Mutations in a minibinder against a PRD domain-containing protein

The target is a PRD domain-containing protein from Enterobacteriaceae.

Target sequence: EKEYALSSHELNGRLSELLGHIPLEVMATCKRIISLAQERLGKLQDSIYISLTDHCQFAIKRFQQNVLLPNPLLWDIQRLYPKEFQLGEEALTIIDKRLGVQLPKDEVGFIAMHLVSAQ

Starting binder sequence: MSEREREREREREEKLERAGLLLIIVKKKLKTAPDLNEEDYRDVLEFLDNLEKYIERHGPENEEAVEIIKAAIGVLKKRVKKMLKEKEEKKKQ

Computed backbone of the complex, before any changes:
Amino acid sequence: EKEYALSSHELNGRLSELLGHIPLEVMATCKRIISLAQERLGKLQDSIYISLTDHCQFAIKRFQQNVLLPNPLLWDIQRLYPKEFQLGEEALTIIDKRLGVQLPKDEVGFIAMHLVSAQ
Amino acid sequence: MSEREREREREREEKLERAGLLLIIVKKKLKTAPDLNEEDYRDVLEFLDNLEKYIERHGPENEEAVEIIKAAIGVLKKRVKKMLKEKEEKKKQ
């Protein structure tokens, strides 16, 4: 349905927000994560640069505010998408090493689903 | 003036205002950017290259707001390239 795919105008709005609000270090970190994911999964849709980076910035802000977003499907995602789940775990390690932010394990599942959707 | 023409003009003006604010924010971000290492700057440049590719494939043609977004990316890339070059030159001292 159209609600699951953004129009080009909505994506241009997302680009403006990304450039204005996402720190350079978050861009670099997400580029590294996407590169790793593409090595293991193959080419991902270009929209992953927008969706994953926006998600990661939002997750970092939640962490800094001590707001937890539980993932009720975490176990299901691990079972159904083990490669993407492992990449989500590695993404959290990359975020920790480069940004000093230890995101909760629920974010593994959210990151994994971004990777699944971009395939 | 039809009601549809007025609505299209408002939408265009809103896009231009948003793109103009984005350029200002990008310039300010460059003035306060953290001290990244060479690898991080290269990753930023590759990230921005992929955003440019996305715009080329999916952006609407002949829209002023899109051109301003492209210009903002260009300004950011030029500054990041300069910062990377400065980092490389300091290592050679």

Every structure and every effect on binding described here is computed rather than measured.

Is changing the binder's P to K at position 34 likely to hurt the interaction with the target?

Prediction: No, it probably stays about the same. This loop proline rests against target E25, while lysine finds no lasting partner despite its opposite charge. The contact seems dispensable, and the starting design stays.

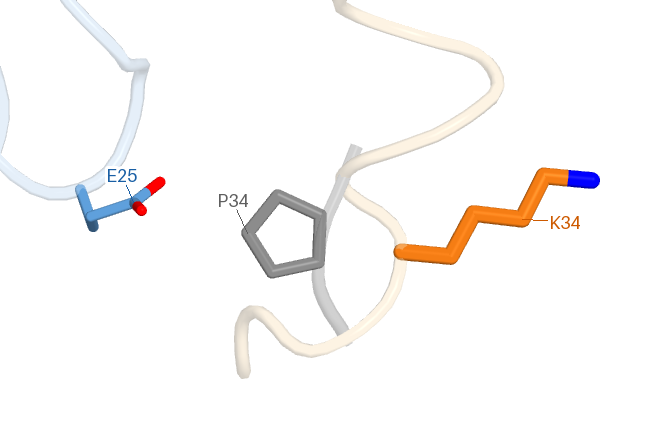
P to K at position 34 near target E25, with the old side chain gray, the new one orange and the target blue. Throughout, dashed lines are the polar contacts of just the one model drawn; the text goes by what most predictions agree on, which may be fewer bonds.

What happens to binding with P to T at position 34 and R to A at position 57?

Prediction: It likely goes down. Threonine hydrogen-bonds to target E25, but alanine in helix 2 gives up a salt bridge to target D46. That loss may outweigh any relief from repulsion by target K43, though neither mutation is isolated. Both are dropped.

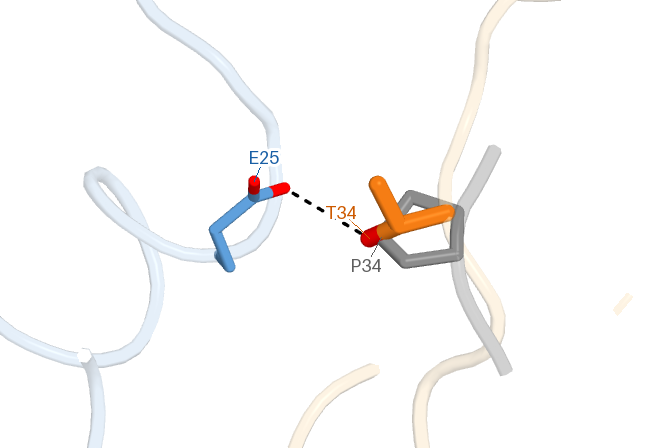
P to T at position 34, beside target E25.

Does combining R to I at position 18 with L to I at position 51 improve complementarity?

Prediction: No, modelled binding is far worse, and the candidate cannot be placed reliably. Binder R18 in helix 1 has no stable contact, while L51 in helix 2 lies against target L15. Isoleucine's branching may fit poorly there, but either mutation could be responsible.

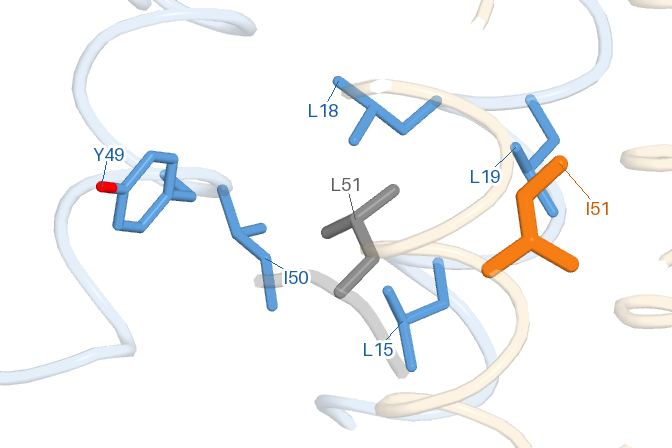
L to I at position 51, overlaid on the earlier pose near target L15, L19 and I50.

If we change E to M at position 46, do we lose affinity?

Prediction: Yes, expected affinity falls sharply, and no convincing complex emerges. The helix 2 glutamate lies along target K31 and forms a salt bridge with it. Methionine offers length without charge, suggesting that the charge matters here.

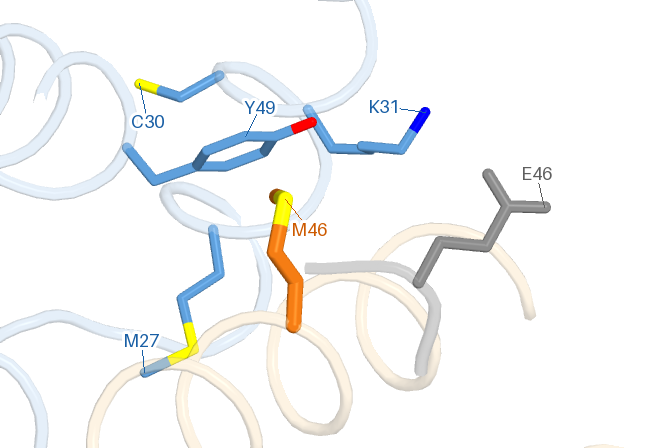
E to M at position 46, overlaid on the earlier pose near target K31 and Y49.

Claim: a candidate with L to F at position 22 binds about as well as the best design so far. True or false?

Prediction: False; it is expected to bind worse. Leucine in helix 1 touches target S16 and L19, while phenylalanine keeps only L19. Binder D43 gains a salt bridge to target K31, but binder L76 loses target L24, so the bulky ring may shift the fit.

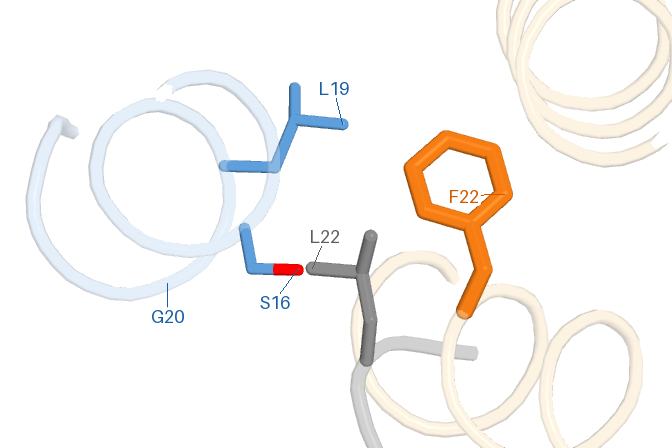
L to F at position 22, beside target S16, L19 and G20.

Would a candidate with F to D at position 47 outcompete the best design so far?

Prediction: No, it would plausibly lose badly, and its placement is uncertain. The ring in helix 2 nestles among target M27, K31, Y49 and T53. Aspartate probably leaves a gap and buries a charge in largely nonpolar surroundings.

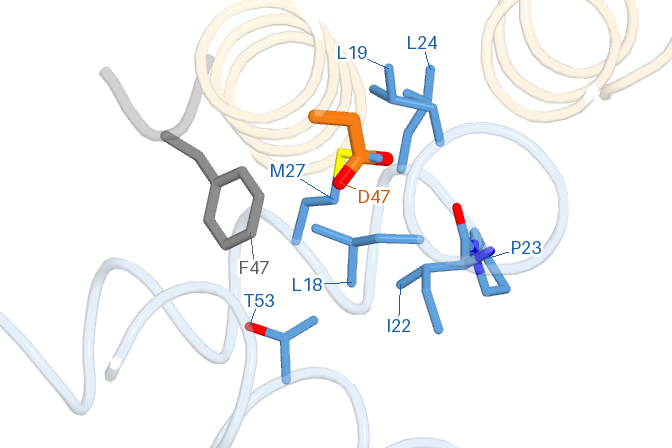
F to D at position 47, overlaid on the earlier pose near target L18, M27 and T53.

Could you tell me whether G to L at position 59 is likely to hurt the interaction?

Prediction: No, it should help. The loop glycine only grazes target N12, whereas leucine reaches target L11, and binder E63 gains a hydrogen bond to target S8. The added hydrophobic contact plausibly extends the interface. This candidate becomes the best design so far.

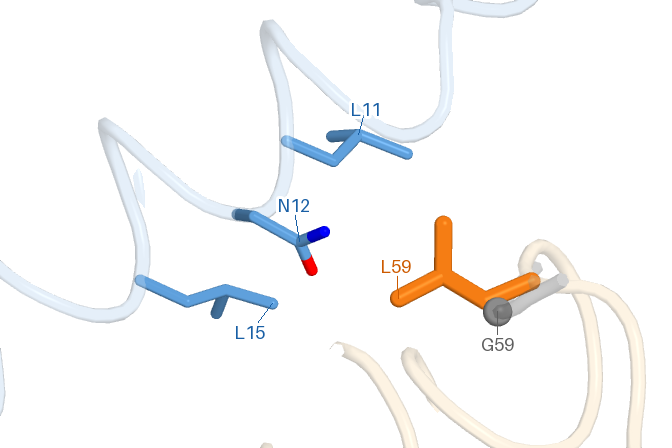
G to L at position 59, beside target L11, N12 and L15.

What happens to binding with D to Q at position 43?

Prediction: It likely drops steeply. The helix 2 aspartate sits against target A28 and K31 and forms salt bridges with R32 and R98. With glutamine the binder docks differently, and this position meets target R79. The negative charge appears to anchor the original arrangement.

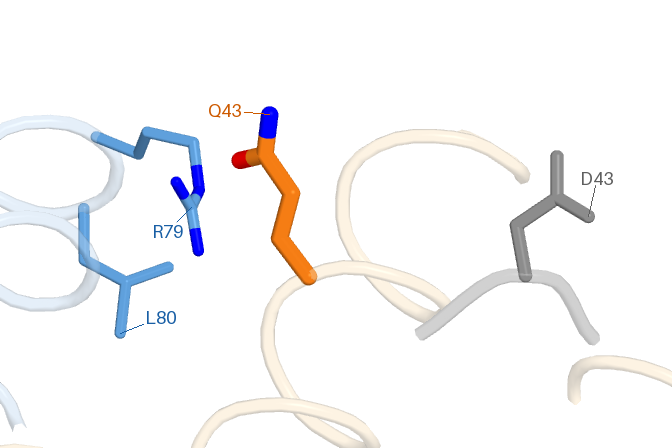
D to Q at position 43 near target R79 and L80, with the old binder overlaid on the new pose.

Does N to D at position 50 improve complementarity at the interface?

Prediction: No, computed binding is about unchanged. Both side chains reach from helix 2 to touch and hydrogen-bond with target Y49. Aspartate adds a salt bridge to target K31, but binder E46 loses its own, so the two may cancel. Asparagine stays.

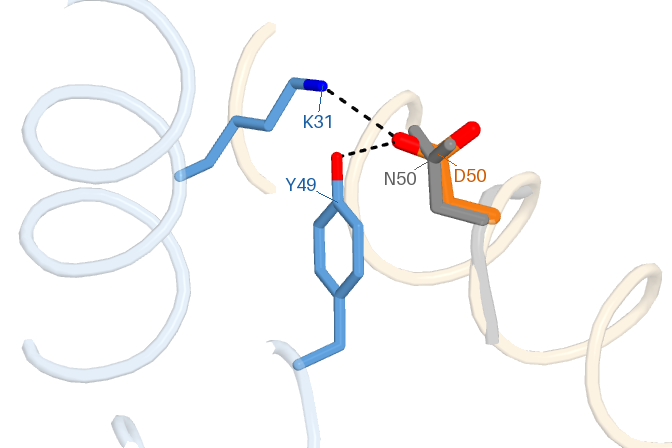
N to D at position 50, beside target K31 and Y49.

If we change V to I at position 44, do we lose affinity?

Prediction: Yes, predicted affinity falls greatly, with no dependable binding arrangement. Valine in helix 2 fits against target L24 and A28. Isoleucine is similarly hydrophobic, but its extra methyl group may point where there is little room.

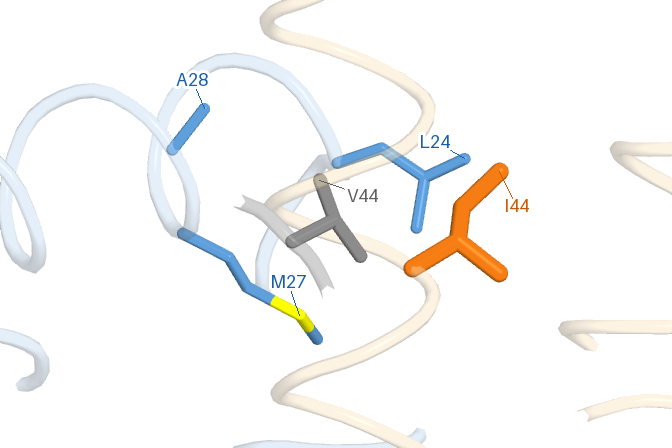
V to I at position 44, overlaid on the earlier pose near target L24, M27 and A28.

Claim: a candidate with D to W at position 40 and the best design so far bind about equally. True or false?

Prediction: False; it is expected to bind far worse, and where it sits is unclear. The helix 2 aspartate forms a salt bridge with target R98. Tryptophan cannot supply that charge and may also crowd the site.

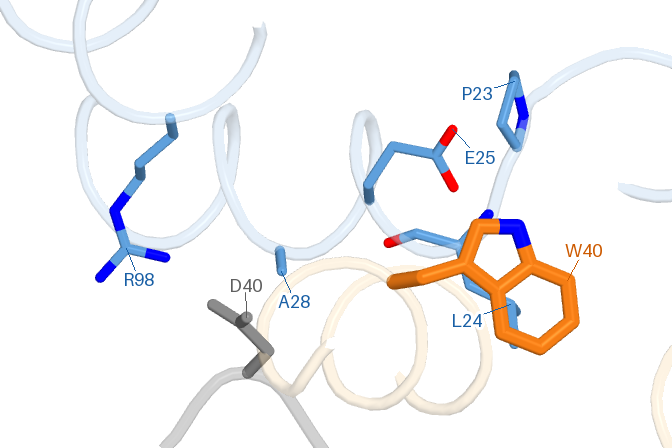
D to W at position 40, overlaid on the earlier pose near target E25, A28 and R98.

Would a candidate with K to D at position 15 outcompete the best design so far?

Prediction: Yes, plausibly it would. Lysine in helix 1 has no regular partner, while aspartate hydrogen-bonds to target H9 and touches both H9 and N12. Binder E11 and E14 also reach H9, and binder D40 meets target A28, although binder K29 and P34 slip off target G20 and E25, respectively. A short hydrogen-bond acceptor seems to help this helix settle against the target. The mutation is carried forward.

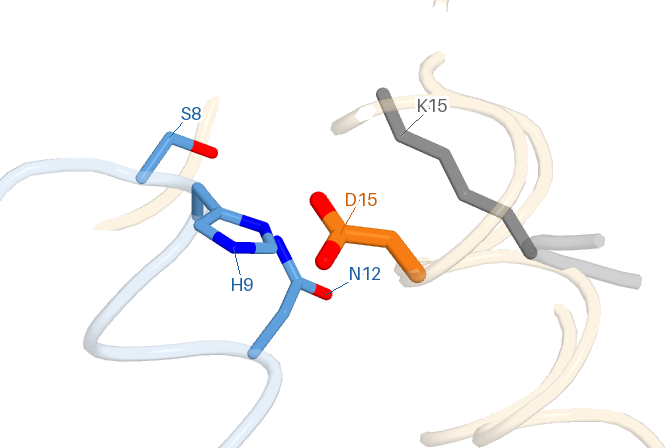
K to D at position 15 near target S8, H9 and N12, with the old binder overlaid on the new pose.

Are L to M at position 36 and V to L at position 44, made together, likely to hurt the interaction?

Prediction: No, they should help. The loop methionine retains contact with target L24 and E25. Leucine keeps target L24 and M27, which valine also touches in this background, but leaves A28. Elsewhere, binder R18, D43 and F47 gain target S16, R32 and L18, respectively, while binder D40, L48 and L51 lose target A28, M27 and I50.

Neither mutation can be credited alone, though the contrast with isoleucine suggests that shape matters more than size at position 44. Both are kept.

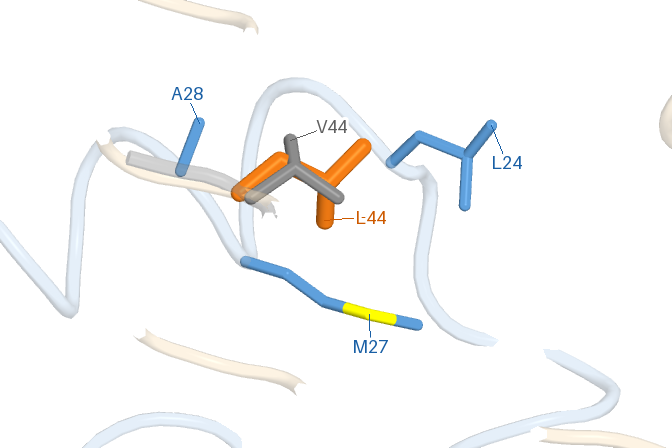
V to L at position 44, beside target L24, M27 and A28.

What happens to binding with N to D at position 50 in this updated design?

Prediction: It likely falls a long way, leaving no trustworthy model of the complex. Asparagine still touches and hydrogen-bonds with target Y49. The same mutation is neutral before the changes at positions 15, 36 and 44, and the contacts do not explain the difference.

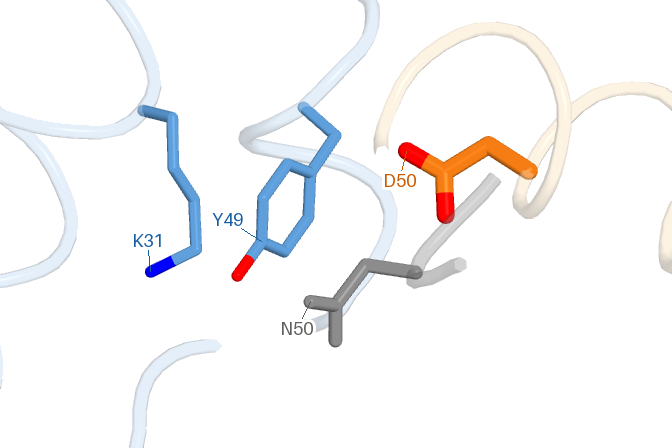
N to D at position 50, overlaid on the earlier pose near target K31 and Y49.

Does V to I at position 75 improve complementarity with the target?

Prediction: No, modelled binding is essentially unchanged. Neither side chain at this helix 3 position consistently reaches the target. Binder K29 gains a hydrogen bond to the backbone of target G20 without evident benefit, and valine stays.

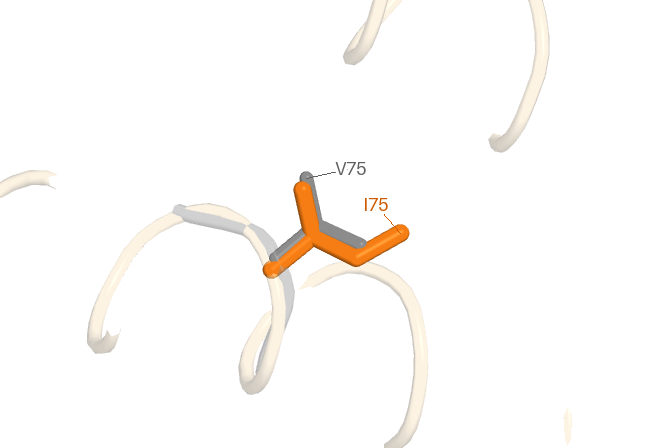
V to I at position 75, with no target residue near enough to draw.

If we change D to F at position 15, do we lose affinity?

Prediction: Yes, expected affinity drops markedly, and the binder finds no clear seat. Phenylalanine cannot reproduce aspartate's hydrogen bond to target H9 and may be too bulky beside target N12. Together with the lysine result, this points to a preference for a short, acidic side chain.

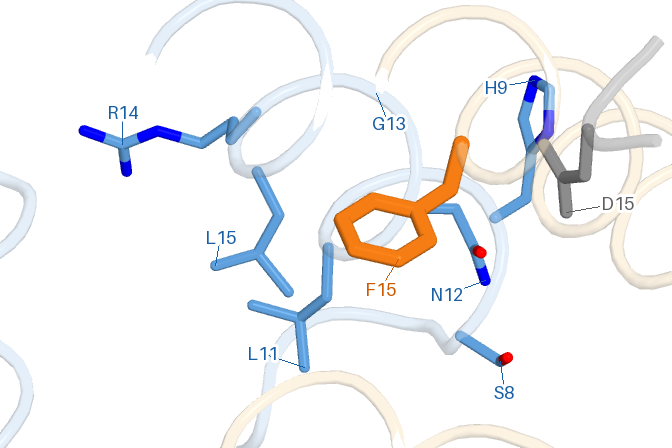
D to F at position 15, overlaid on the earlier pose near target H9 and N12.

Claim: a candidate with L to K at position 16 and D to E at position 40 matches the best design so far. True or false?

Prediction: False; computed binding is far worse, with no reliable docking. Binder L16 in helix 1 makes no lasting target contact, so lysine might disturb the binder's own fold. Glutamate keeps the charge that pairs with target R98 but may be too long. These possibilities cannot be separated.

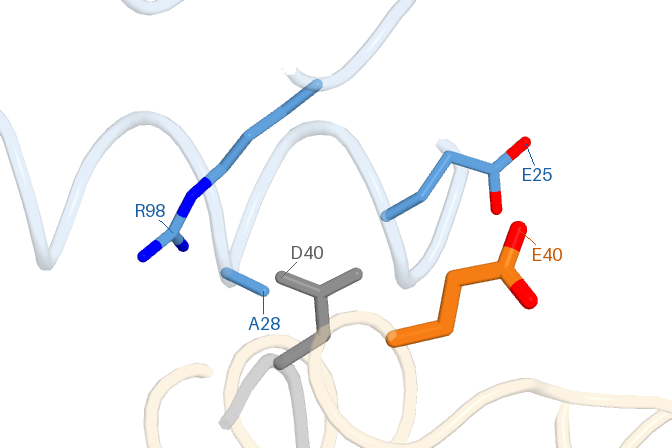
D to E at position 40, overlaid on the earlier pose near target E25, A28 and R98.

Would a candidate with Y to F at position 54 outcompete the best design so far?

Prediction: No, it would plausibly lose by a wide margin, and its position on the target is unresolved. The helix 2 tyrosine lies against target L11, D46, S47 and I50. Its hydroxyl may suit this partly polar patch, but no specific hydrogen bond accounts for so large a loss.

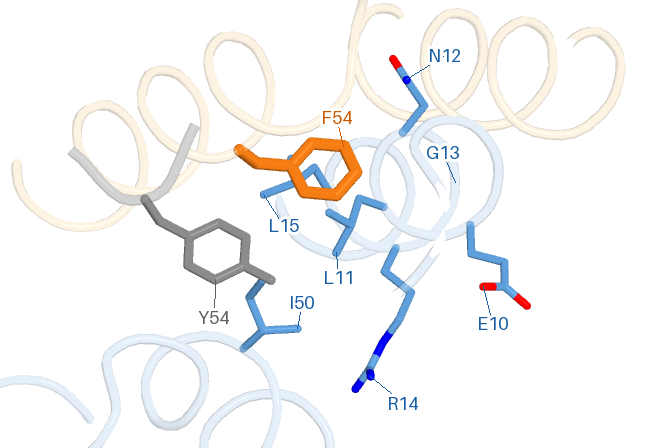
Y to F at position 54, overlaid on the earlier pose near target L11, L15 and I50.

Could you tell me whether K to R at position 29 is likely to hurt the interaction?

Prediction: Yes, it likely hurts a great deal. Lysine in helix 1 hydrogen-bonds to the backbone of target L19 and I22 and leans on L24. Arginine instead forms a salt bridge with target D76, close to the like-charged R79, and binder D43 no longer rests against target R32. Arginine's broader tip may not fit the original backbone site. Lysine stays.

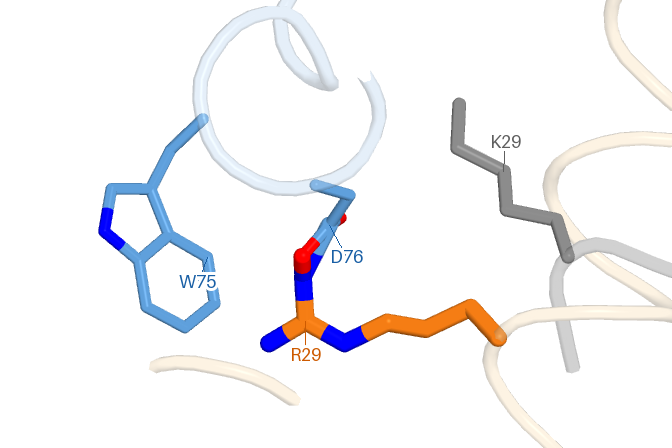
K to R at position 29 near target W75 and D76, with the old binder overlaid on the new pose.

The best design overall carries K to D at position 15, L to M at position 36, V to L at position 44 and G to L at position 59. It is predicted to bind far better than the starting design, with a confidently modelled interface.

Final binder sequence: MSEREREREREREEDLERAGLLLIIVKKKLKTAPDMNEEDYRDLLEFLDNLEKYIERHLPENEEAVEIIKAAIGVLKKRVKKMLKEKEEKKKQ

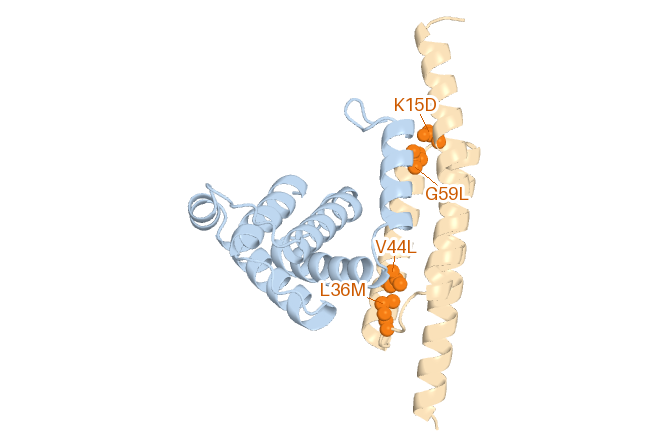
The final complex, with the target pale blue, the binder pale orange and the mutated side chains as orange spheres.

The predictions favor a hydrophobic center with closely matched shapes. Binder F47 sits among target L18, M27, Y49 and T53, binder L22 and L51 cover target L19, and the binder pair M36 and L44 covers target L24. Binder Y54 and L59 extend this surface to target L11.

Around that center, they favor acidic side chains at binder positions 40, 43 and 46, facing the basic patch of target K31, R32 and R98. They also favor aspartate at 15 for target H9, lysine at 29 for the target backbone, asparagine at 50 for target Y49 and, less certainly, arginine at 57 for target D46.

The changes to avoid are removing those acidic charges, putting a charge at position 47 and placing large rings at 15, 22 or 40. Even conservative swaps at 29, 44 and 54 can carry large predicted costs, and a mutation tolerated in one design needs checking again in the next.